User: What surface does this antibody Fv cover on its target, chorismate mutase from Actinomycetes?

Target: MTAPATQPAPTDSATDPTDPTGHIADLRERIDEIDTALIELWQERAALSHQVGAARLAGGGTRLVLAREREILDRYRAVLGSDGTQLGLLVLRAGRGPL

Starting design: VH: QVQLVQSGAEVKKPGASVKVSCKASGYSSTSASINWVRQAPRQGLEWMGMIYQIIDLTRYAQKFKDRVTMTRDTSTSTVYMELSSLRSEDTAVYYCARPYRPYSPFDGLAYWGQGTLVTVSS VL: DIVMTQTPLSLSVTPGQPASISCRSSESLLNNNGKNLLYWYLHKPGQPPQLLIYLASNRASGVPDRFSGSGSGTDFTLKISRVEAEDVGVYYCMQSLLKPSTFGGGTKVEIK

Co-folded model of the target and the binder:
Amino acid sequence: MTAPATQPAPTDSATDPTDPTGHIADLRERIDEIDTALIELWQERAALSHQVGAARLAGGGTRLVLAREREILDRYRAVLGSDGTQLGLLVLRAGRGPL
Amino acid sequence: QVQLVQSGAEVKKPGASVKVSCKASGYSSTSASINWVRQAPRQGLEWMGMIYQIIDLTRYAQKFKDRVTMTRDTSTSTVYMELSSLRSEDTAVYYCARPYRPYSPFDGLAYWGQGTLVTVSS
Amino acid sequence: DIVMTQTPLSLSVTPGQPASISCRSSESLLNNNGKNLLYWYLHKPGQPPQLLIYLASNRASGVPDRFSGSGSGTDFTLKISRVEAEDVGVYYCMQSLLKPSTFGGGTKVEIK
């Protein structure tokens, strides 16, 4: 396993918060790490949902799935609006999985 | 070259706290997540938690969440793991580790510190 | 937590002979994109752990091609086609699908 030999890591030389270039770079680094965390949480949520689904099939509770899914969608919509509805549907689909 | 250099060995009494440092250098050293893994004598590896360095977001294993705190000093590229209310079973070698790439959810723990022995004895 | 079970607990291998280590997870490690979030490490005495295999089957940089990983879902295998003296240590599988990440109990490999 090797680090790139020709591309040193960027330095944290942006010390002036009023410098727009350094400030933009700092904001982008924060967004990149937020995106990393979101992706990891998405995968974890999907895996947990698969486990819950497997447990419910053993107990036969399809009706509980529908009520729970509406609660989740309502929560997403309440905070994020129509975008939340769209995001909630994607999150629920990932939890069902093609498997 | 990526390096993770940890603070030296410590001897503590039960009930005390220990704070282990992990100084990162090299490629993407300030942006990669830092994970903490320990190994008690004659035991396996145990993941304790992690910190996303830039946003200061932590995830702790439930076993440790009431006793562990992970923090970052941005000025020194150093991450700390503090474990409080120490017990004899906390005697272990503590490692910091990070993925190969800073923003990759699929990398394993590719770079490891040298380990810090913490001995808890009365 | 996802429980990771390794077998055997130890192996004593004649140099140049193959070795095989099994790892089973209590839950599937396969994500929606078809990736198994399963990793193999070697912990040699006096050294930190070394990543050998990521995503079940990909060798980490610098790892000799005598190491190979396979499996999917809940059953995974690490194979060493020809064990060498430098391969002595304790091998661990790890899952990173759910937090906490969890390790298997380890398999000690020795030369006899």
């Amino acid at each position: 396993m090797t680090a790139p030999a020709t591309q040193p890591a960027p330095t944290d030389s942006a010390t002036d918060p009023t410098d727009p270039t350094g400030h933009i770079a700092d904001l982008r680094e924060r967004i990149d790490e937020i995106d990393t965390a979101l992706i990891e949480l998405w995968q974890e949520r999907a895996a947990l949902s698969h486990q819950v689904g497997a447990a419910r099939l053993a107990g036969g509770g399809t009706r509980l799935v529908l009520a729970r899914e509406r609660e989740i969608l309502d929560r997403y919509r309440a905070v994020l609006g129509s975008d939340g509805t769209q995001l909630g549907l994607l999150v629920l689909r990932a939890g069902r999985g093609p498997l | 070259q990526v390096q993770l250099v940890q603070s030296g060995a410590e001897v503590k009494k039960p009930g005390a706290s220990v704070k282990v440092s992990c100084k990162a250098s090299g490629y993407s050293s300030t942006s990669a997540s830092i994970n903490w893994v320990r190994q008690a004598p004659r035991q396996g590896l145990e993941w304790m938690g992690m910190i996303y360095q830039i946003i200061d977001l932590t995830r702790y294993a439930q076993k440790f969440k009431d006793r562990v705190t992970m923090t970052r000093d941005t000025s020194t590229s150093t991450v700390y793991m503090e474990l409080s209310s120490l017990r004899s079973e906390d005697t272990a070698v503590y490692y910091c580790a990070r993925p190969y790439r800073p923003y990759s959810p699929f990398d394993g723990l590719a770079y490891w510190g040298q380990g810090t022995l913490v001995t808890v004895s009365s | 937590d996802i429980v990771m079970t390794q077998t055997p607990l130890s192996l004593s291998v004649t140099p140049g002979q193959p070795a095989s280590i099994s790892c089973r997870s209590s839950e599937s490690l396969l994500n929606n994109n078809g990736k198994n979030l399963l990793y193999w490490y070697l912990h040699k005495p006096g050294q930190p752990p070394q990543l050998l295999i990521y995503l079940a089957s990909n060798r980490a940089s610098g790892v000799p091609d005598r190491f190979s990983g396979s499996g999917s879902g809940t059953d995974f295998t690490l194979k060493i086609s020809r064990v060498e003296a430098e391969d002595v240590g304790v091998y661990y599988c790890m899952q990173s699908l759910l937090k906490p990440s969890t390790f298997g109990g380890g398999t000690k490999v020795e030369i006899k």

Advisor: It mainly covers a helical stretch from target E29 to Q51, where acidic side chains lie among alanines and larger hydrophobic residues. Numbering runs sequentially along each chain. All structures and binding outcomes here are predictions, with no measurements behind them. The starting design is the first template, the running best on which each mutant is built.

User: What happens with heavy-chain Y52→I + R59→Y + light-chain S61→Y?

Advisor: Heavy-chain Y52 lies against target E33, A37 and E40, hydrogen-bonding to E40, and heavy-chain R59 forms a salt bridge with target E44. Light-chain S61 grazes target M1 and T2. The modelled interface deteriorates. No reliable pose emerges, plausibly because two partners for the target's glutamates disappear together.

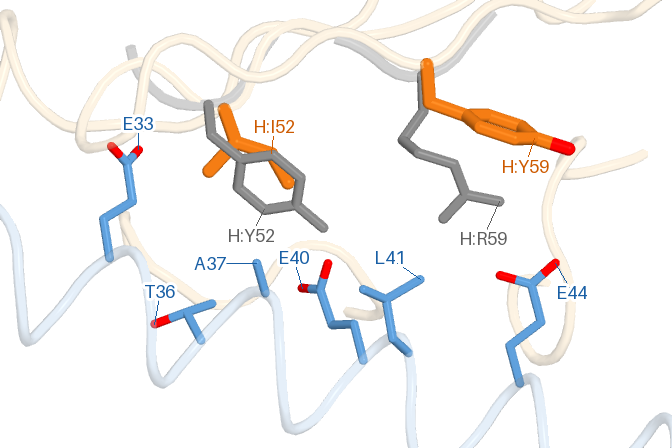
Heavy-chain Y52→I + R59→Y on the template's pose, with old side chains gray, new ones orange, and target residues, including E40 and E44, blue. Only one of the repeated predictions is pictured each time, with dashes for its possible hydrogen bonds; some don't hold up in repeat predictions, and the text doesn't count them.

User: And heavy-chain I55→Y + light-chain L97→R?

Advisor: Heavy-chain I55 touches target R30, E33 and I34, its backbone bonding to E33, while light-chain L97 rests on target A47. The modelled interaction gets weaker. The binder's placement is uncertain; the larger, more polar replacements may fit these sites poorly.

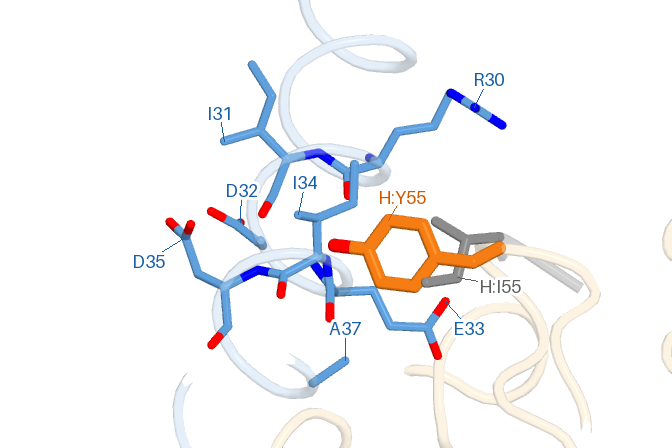
Heavy-chain I55→Y on the template's pose, near target R30, E33 and I34.

User: What about heavy-chain Y52→V + I55→N?

Advisor: Both original residues contact target E33, and the tyrosine also bonds to target E40. This pair weakens the modelled interaction. There is no dependable pose, but valine cannot supply that hydrogen bond, and asparagine offers less nonpolar surface than isoleucine.

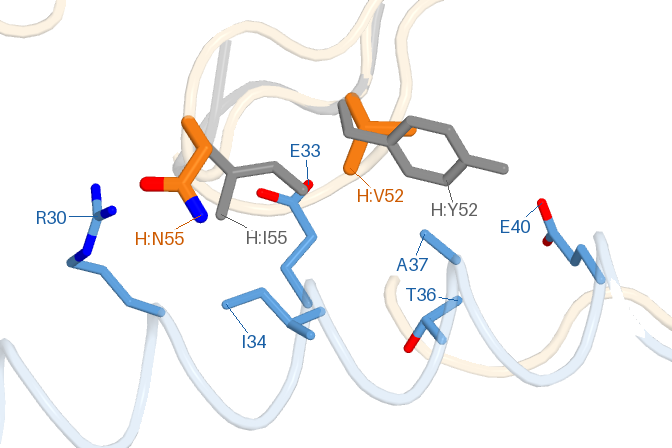
Heavy-chain Y52→V + I55→N on the template's pose, beside target E33, I34 and E40.

User: How does heavy-chain T30→K + I54→N + light-chain L98→K fare?

Advisor: Heavy-chain T30 brushes target D12, heavy-chain I54 sits against target E29, R30 and E33, and light-chain L98 covers target E44, A47 and L48. Here the modelled interface deteriorates. The pose is unresolved, perhaps because two hydrophobic contact residues become polar.

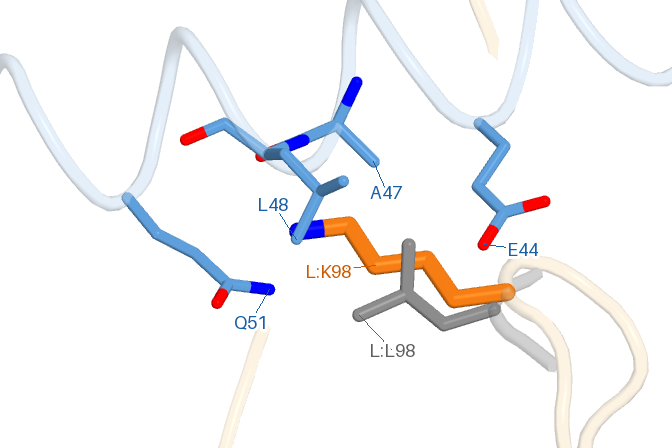
Light-chain L98→K on the template's pose, facing target E44, A47 and L48.

User: What comes of heavy-chain Q53→K + P105→H + light-chain E27→D?

Advisor: Heavy-chain Q53 bonds through its backbone to target E33, heavy-chain P105 touches target E40, and light-chain E27 meets target Q51. The modelled interface is about as good as before, so the template stays. Lysine keeps the backbone bond, histidine contacts target T36 and I39, and aspartate hydrogen-bonds to target Q51. Losses elsewhere, including the bond from light-chain N31 to target Q43, may offset these gains.

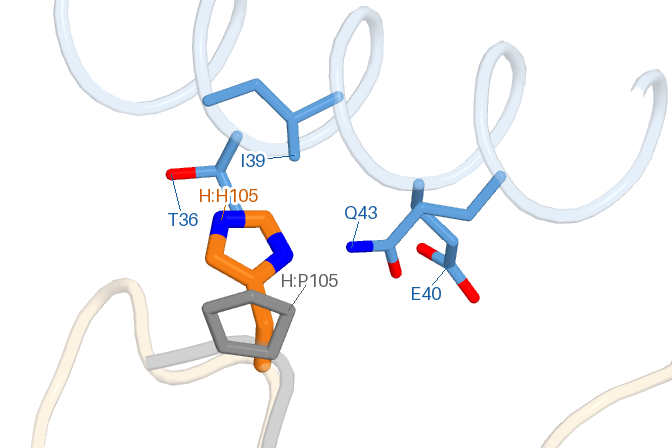
Heavy-chain P105→H among target T36, I39, E40 and Q43.

User: And heavy-chain I54→L + light-chain L98→I?

Advisor: The first, in CDR-H2, contacts target E29, R30 and E33; the second, in CDR-L3, contacts target E44, A47 and L48. The modelled interface improves greatly, and this mutant becomes the template. Both residues keep their partners, but the pose shifts: light-chain K99 reaches target E44, while heavy-chain I55 leaves target R30 and heavy-chain Y100 leaves target T2 and A3. Different branching may seat the helix better, though neither change can be credited alone.

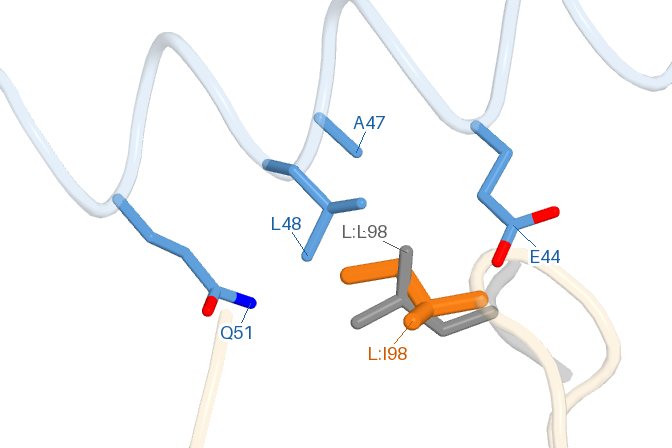
Light-chain L98→I beside target E44, A47, L48 and Q51.

User: What does heavy-chain Y103→L + light-chain L97→Y do?

Advisor: Heavy-chain Y103, in CDR-H3, lies on target D32 and E33 and hydrogen-bonds with target E29 and T36. Light-chain L97 touches target A47. The modelled interaction gets much weaker, with no trustworthy pose. Leucine lacks a polar tip for the acidic patch, and tyrosine may crowd the alanine.

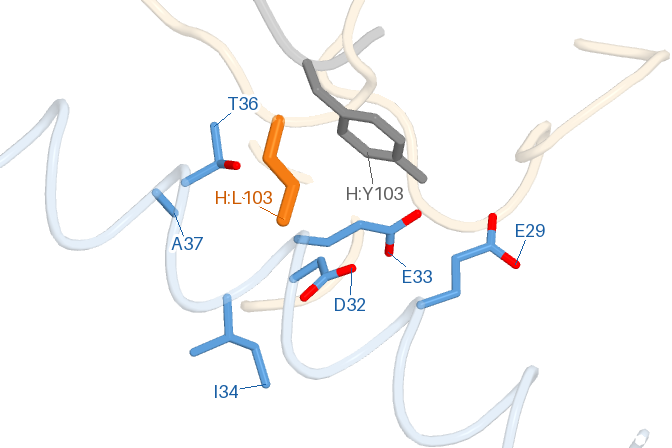
Heavy-chain Y103→L near target E29, D32, E33 and T36.

User: How about heavy-chain M50→G + R59→G?

Advisor: The methionine only skims target E40, whereas the arginine pairs with target E44. The modelled interface deteriorates sharply. No clear pose remains; the glycines remove the salt-bridging side chain and may loosen the base of CDR-H2.

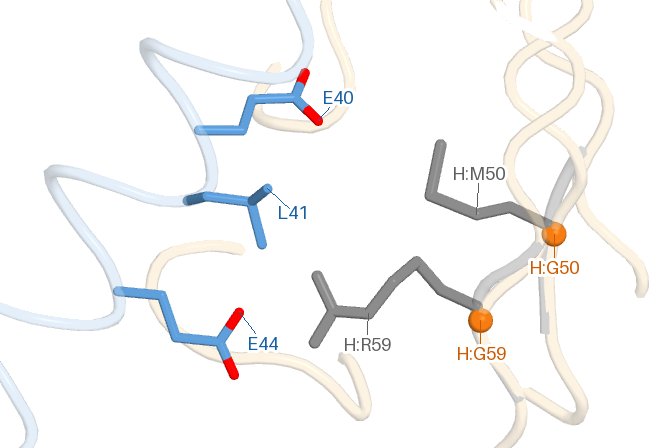
Heavy-chain M50→G + R59→G on the template's pose, opposite target E40, L41 and E44.

User: And heavy-chain L54→K + Y103→S + light-chain L97→R?

Advisor: Between them, the two heavy-chain residues cover target E29, R30, D32 and E33, and the light-chain leucine meets target A47. A far weaker modelled interaction results. The complex has no settled arrangement, suggesting that added positive charge cannot simply replace packing, even on an acidic helix.

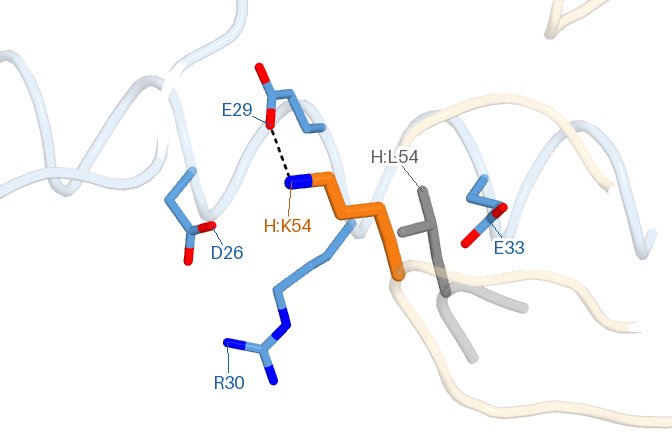
Heavy-chain L54→K with target D26, E29, R30 and E33.

User: What follows from light-chain E27→S + I98→V?

Advisor: The glutamate touches target Q51, and the isoleucine lies over target E44, A47 and L48. The modelled interface deteriorates markedly. With the pose uncertain, one possible reason is that the shorter side chains no longer reach this end of the helix.

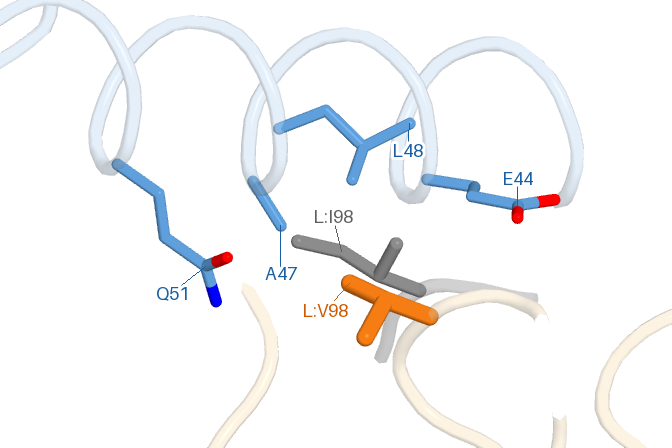
Light-chain I98→V facing target A47, L48 and Q51.

User: What about heavy-chain L54→V + L57→F + Y103→R?

Advisor: Heavy-chain L54 and Y103 contact the patch around target E29 and E33, while heavy-chain L57 just reaches target A37. The modelled interaction becomes much weaker. No convincing pose shows why; valine may be too short, or phenylalanine or arginine too bulky.

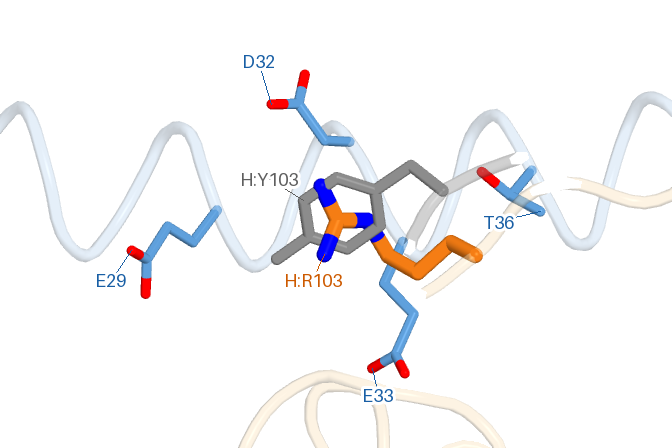
Heavy-chain Y103→R on the template's pose, near target E29, D32 and E33.

User: How does heavy-chain A32→G + D56→G + Y103→K turn out?

Advisor: The alanine and aspartate have no lasting target contact; the tyrosine engages target E29, D32, E33 and T36. The modelled interaction gets stronger, and all three changes enter the template. Heavy-chain K103 forms a salt bridge with target D32, and the heavy-chain G32 backbone bonds to target E33, while heavy-chain G56 stays unengaged. Some packing on target E40 and E44 is lost. The new polar contacts probably help, but the earlier arginine mutant cautions that a positive charge at heavy-chain 103 is no guarantee.

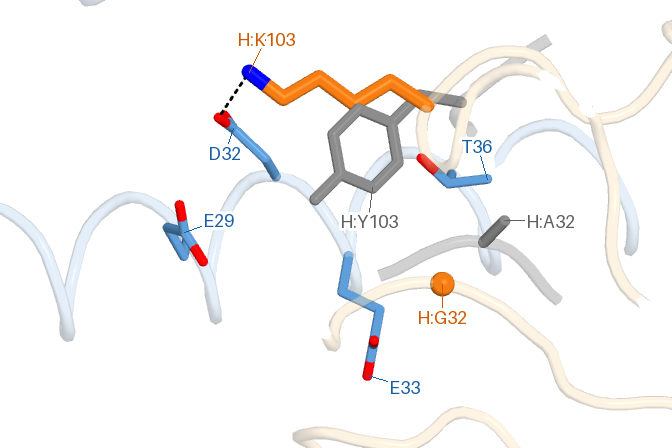
Heavy-chain A32→G + Y103→K beside target E29, D32 and E33.

User: And heavy-chain S104→Q + D107→S?

Advisor: Neither CDR-H3 residue touches the target consistently. The modelled interface improves, so the template takes both changes. The replacements make no steady contact either, yet heavy-chain K103 adds a salt bridge to target E29, heavy-chain P105 reaches target I39, and heavy-chain Y27 meets target P8. Light-chain N31 loses its bond to target Q43. The benefit seems indirect, perhaps through loop shape or one less negative charge near an acidic target.

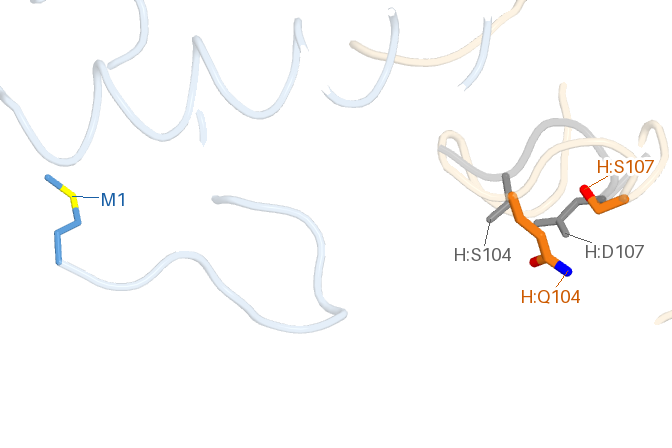
Heavy-chain S104→Q + D107→S with target M1.

User: What happens with heavy-chain L54→H + P102→Y?

Advisor: The leucine rests against target E29, R30 and E33, and the proline grazes target T36. The modelled interaction weakens. Histidine keeps those neighbours and tyrosine finds no stable partner, but the pose shifts and heavy-chain K103 loses both salt bridges. That loss probably outweighs new contacts, such as those between heavy-chain S31 and target E29.

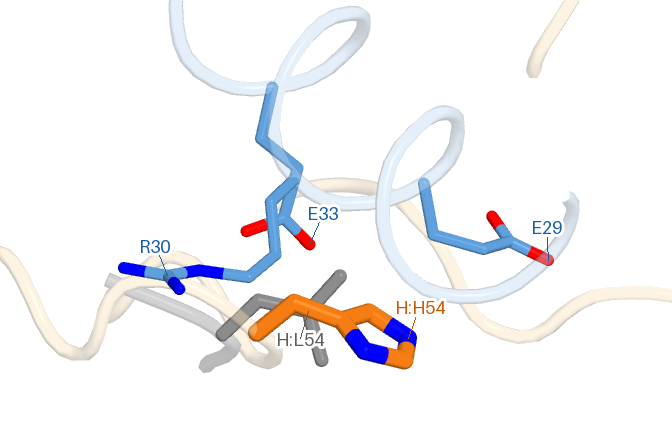
Heavy-chain L54→H against target E29, R30 and E33.

User: What about heavy-chain L54→D + light-chain L37→F?

Advisor: Heavy-chain L54 occupies that same patch, and light-chain L37 touches target Q43. The modelled interface deteriorates severely. Phenylalanine retains its contact, but aspartate sits close to the like charges of target E29 and E33, and heavy-chain K103 loses its bridge to target E29. Repulsion is a likely contributor.

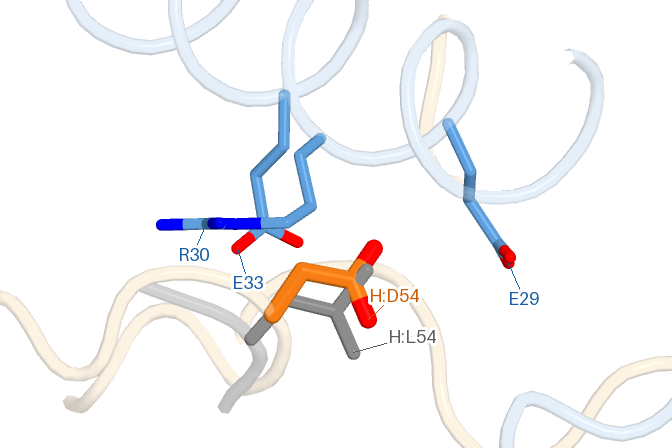
Heavy-chain L54→D next to target E29, R30 and E33.

User: And heavy-chain S31→L + light-chain L97→D?

Advisor: Heavy-chain S31 lightly contacts target E29 and E33. Light-chain L97 covers target A47 and bonds through its backbone to target Q43. The modelled interaction gets far weaker. In a shifted pose, the new leucine has no steady partner, aspartate only brushes target E44 and A47, and heavy-chain Y27 leaves target P8. Trading nonpolar packing for an acid near a glutamate probably hurts.

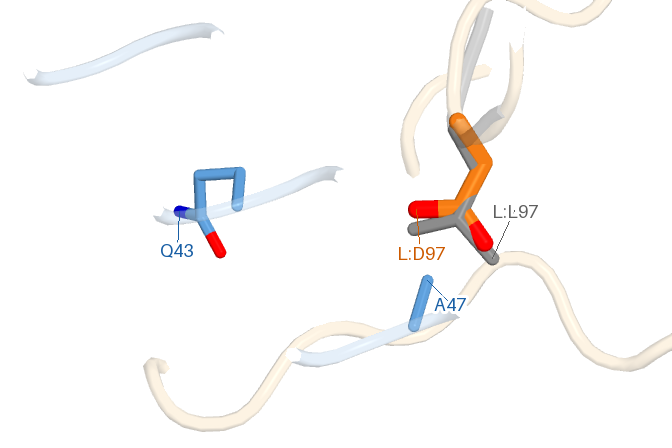
Light-chain L97→D near target Q43 and A47.

User: Which design is best overall, and what does this target want?

Advisor: The best carries heavy-chain A32→G + I54→L + D56→G + Y103→K + S104→Q + D107→S + light-chain L98→I. Its modelled interaction is far stronger than the starting design's, and its interface is confidently predicted.

Final design: VH: QVQLVQSGAEVKKPGASVKVSCKASGYSSTSGSINWVRQAPRQGLEWMGMIYQLIGLTRYAQKFKDRVTMTRDTSTSTVYMELSSLRSEDTAVYYCARPYRPKQPFSGLAYWGQGTLVTVSS VL: DIVMTQTPLSLSVTPGQPASISCRSSESLLNNNGKNLLYWYLHKPGQPPQLLIYLASNRASGVPDRFSGSGSGTDFTLKISRVEAEDVGVYYCMQSLIKPSTFGGGTKVEIK

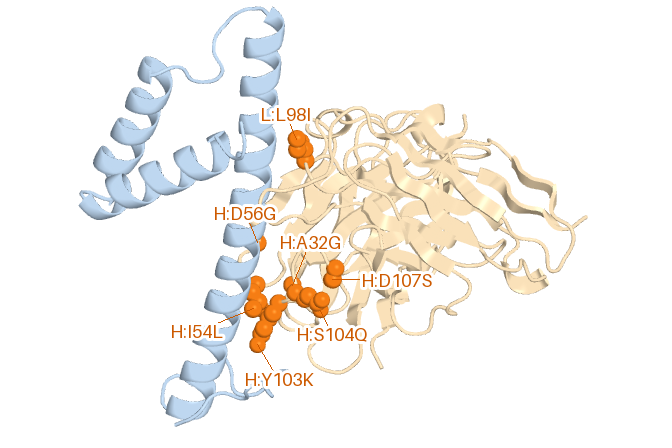
The final complex, with the target pale blue, the binder pale orange and changed side chains as orange spheres.

The predictions favor polar partners along the helix's acids: heavy-chain K103 for target E29 and D32, the backbones of heavy-chain G32, L54 and I55 for target E33, heavy-chain Y52 for target E40, and heavy-chain R59 for target E44.

They also favor closely fitted nonpolar side chains: heavy-chain L54 and I55 at one end, heavy-chain P105 and F106 over target I39 and E40, and light-chain L97 and I98 around target A47. Noncontacting CDR-H3 positions appear to matter too, with neutral polar residues preferred at heavy-chain 104 and 107.

Because the changes come in groups, each positional preference is an inference. The predictions argue against removing heavy-chain Y52 or R59, shortening heavy-chain 54 or light-chain 98, and putting charged, polar or aromatic residues at the leucine and isoleucine contacts of CDR-H2 and CDR-L3, especially acids beside the target's glutamates.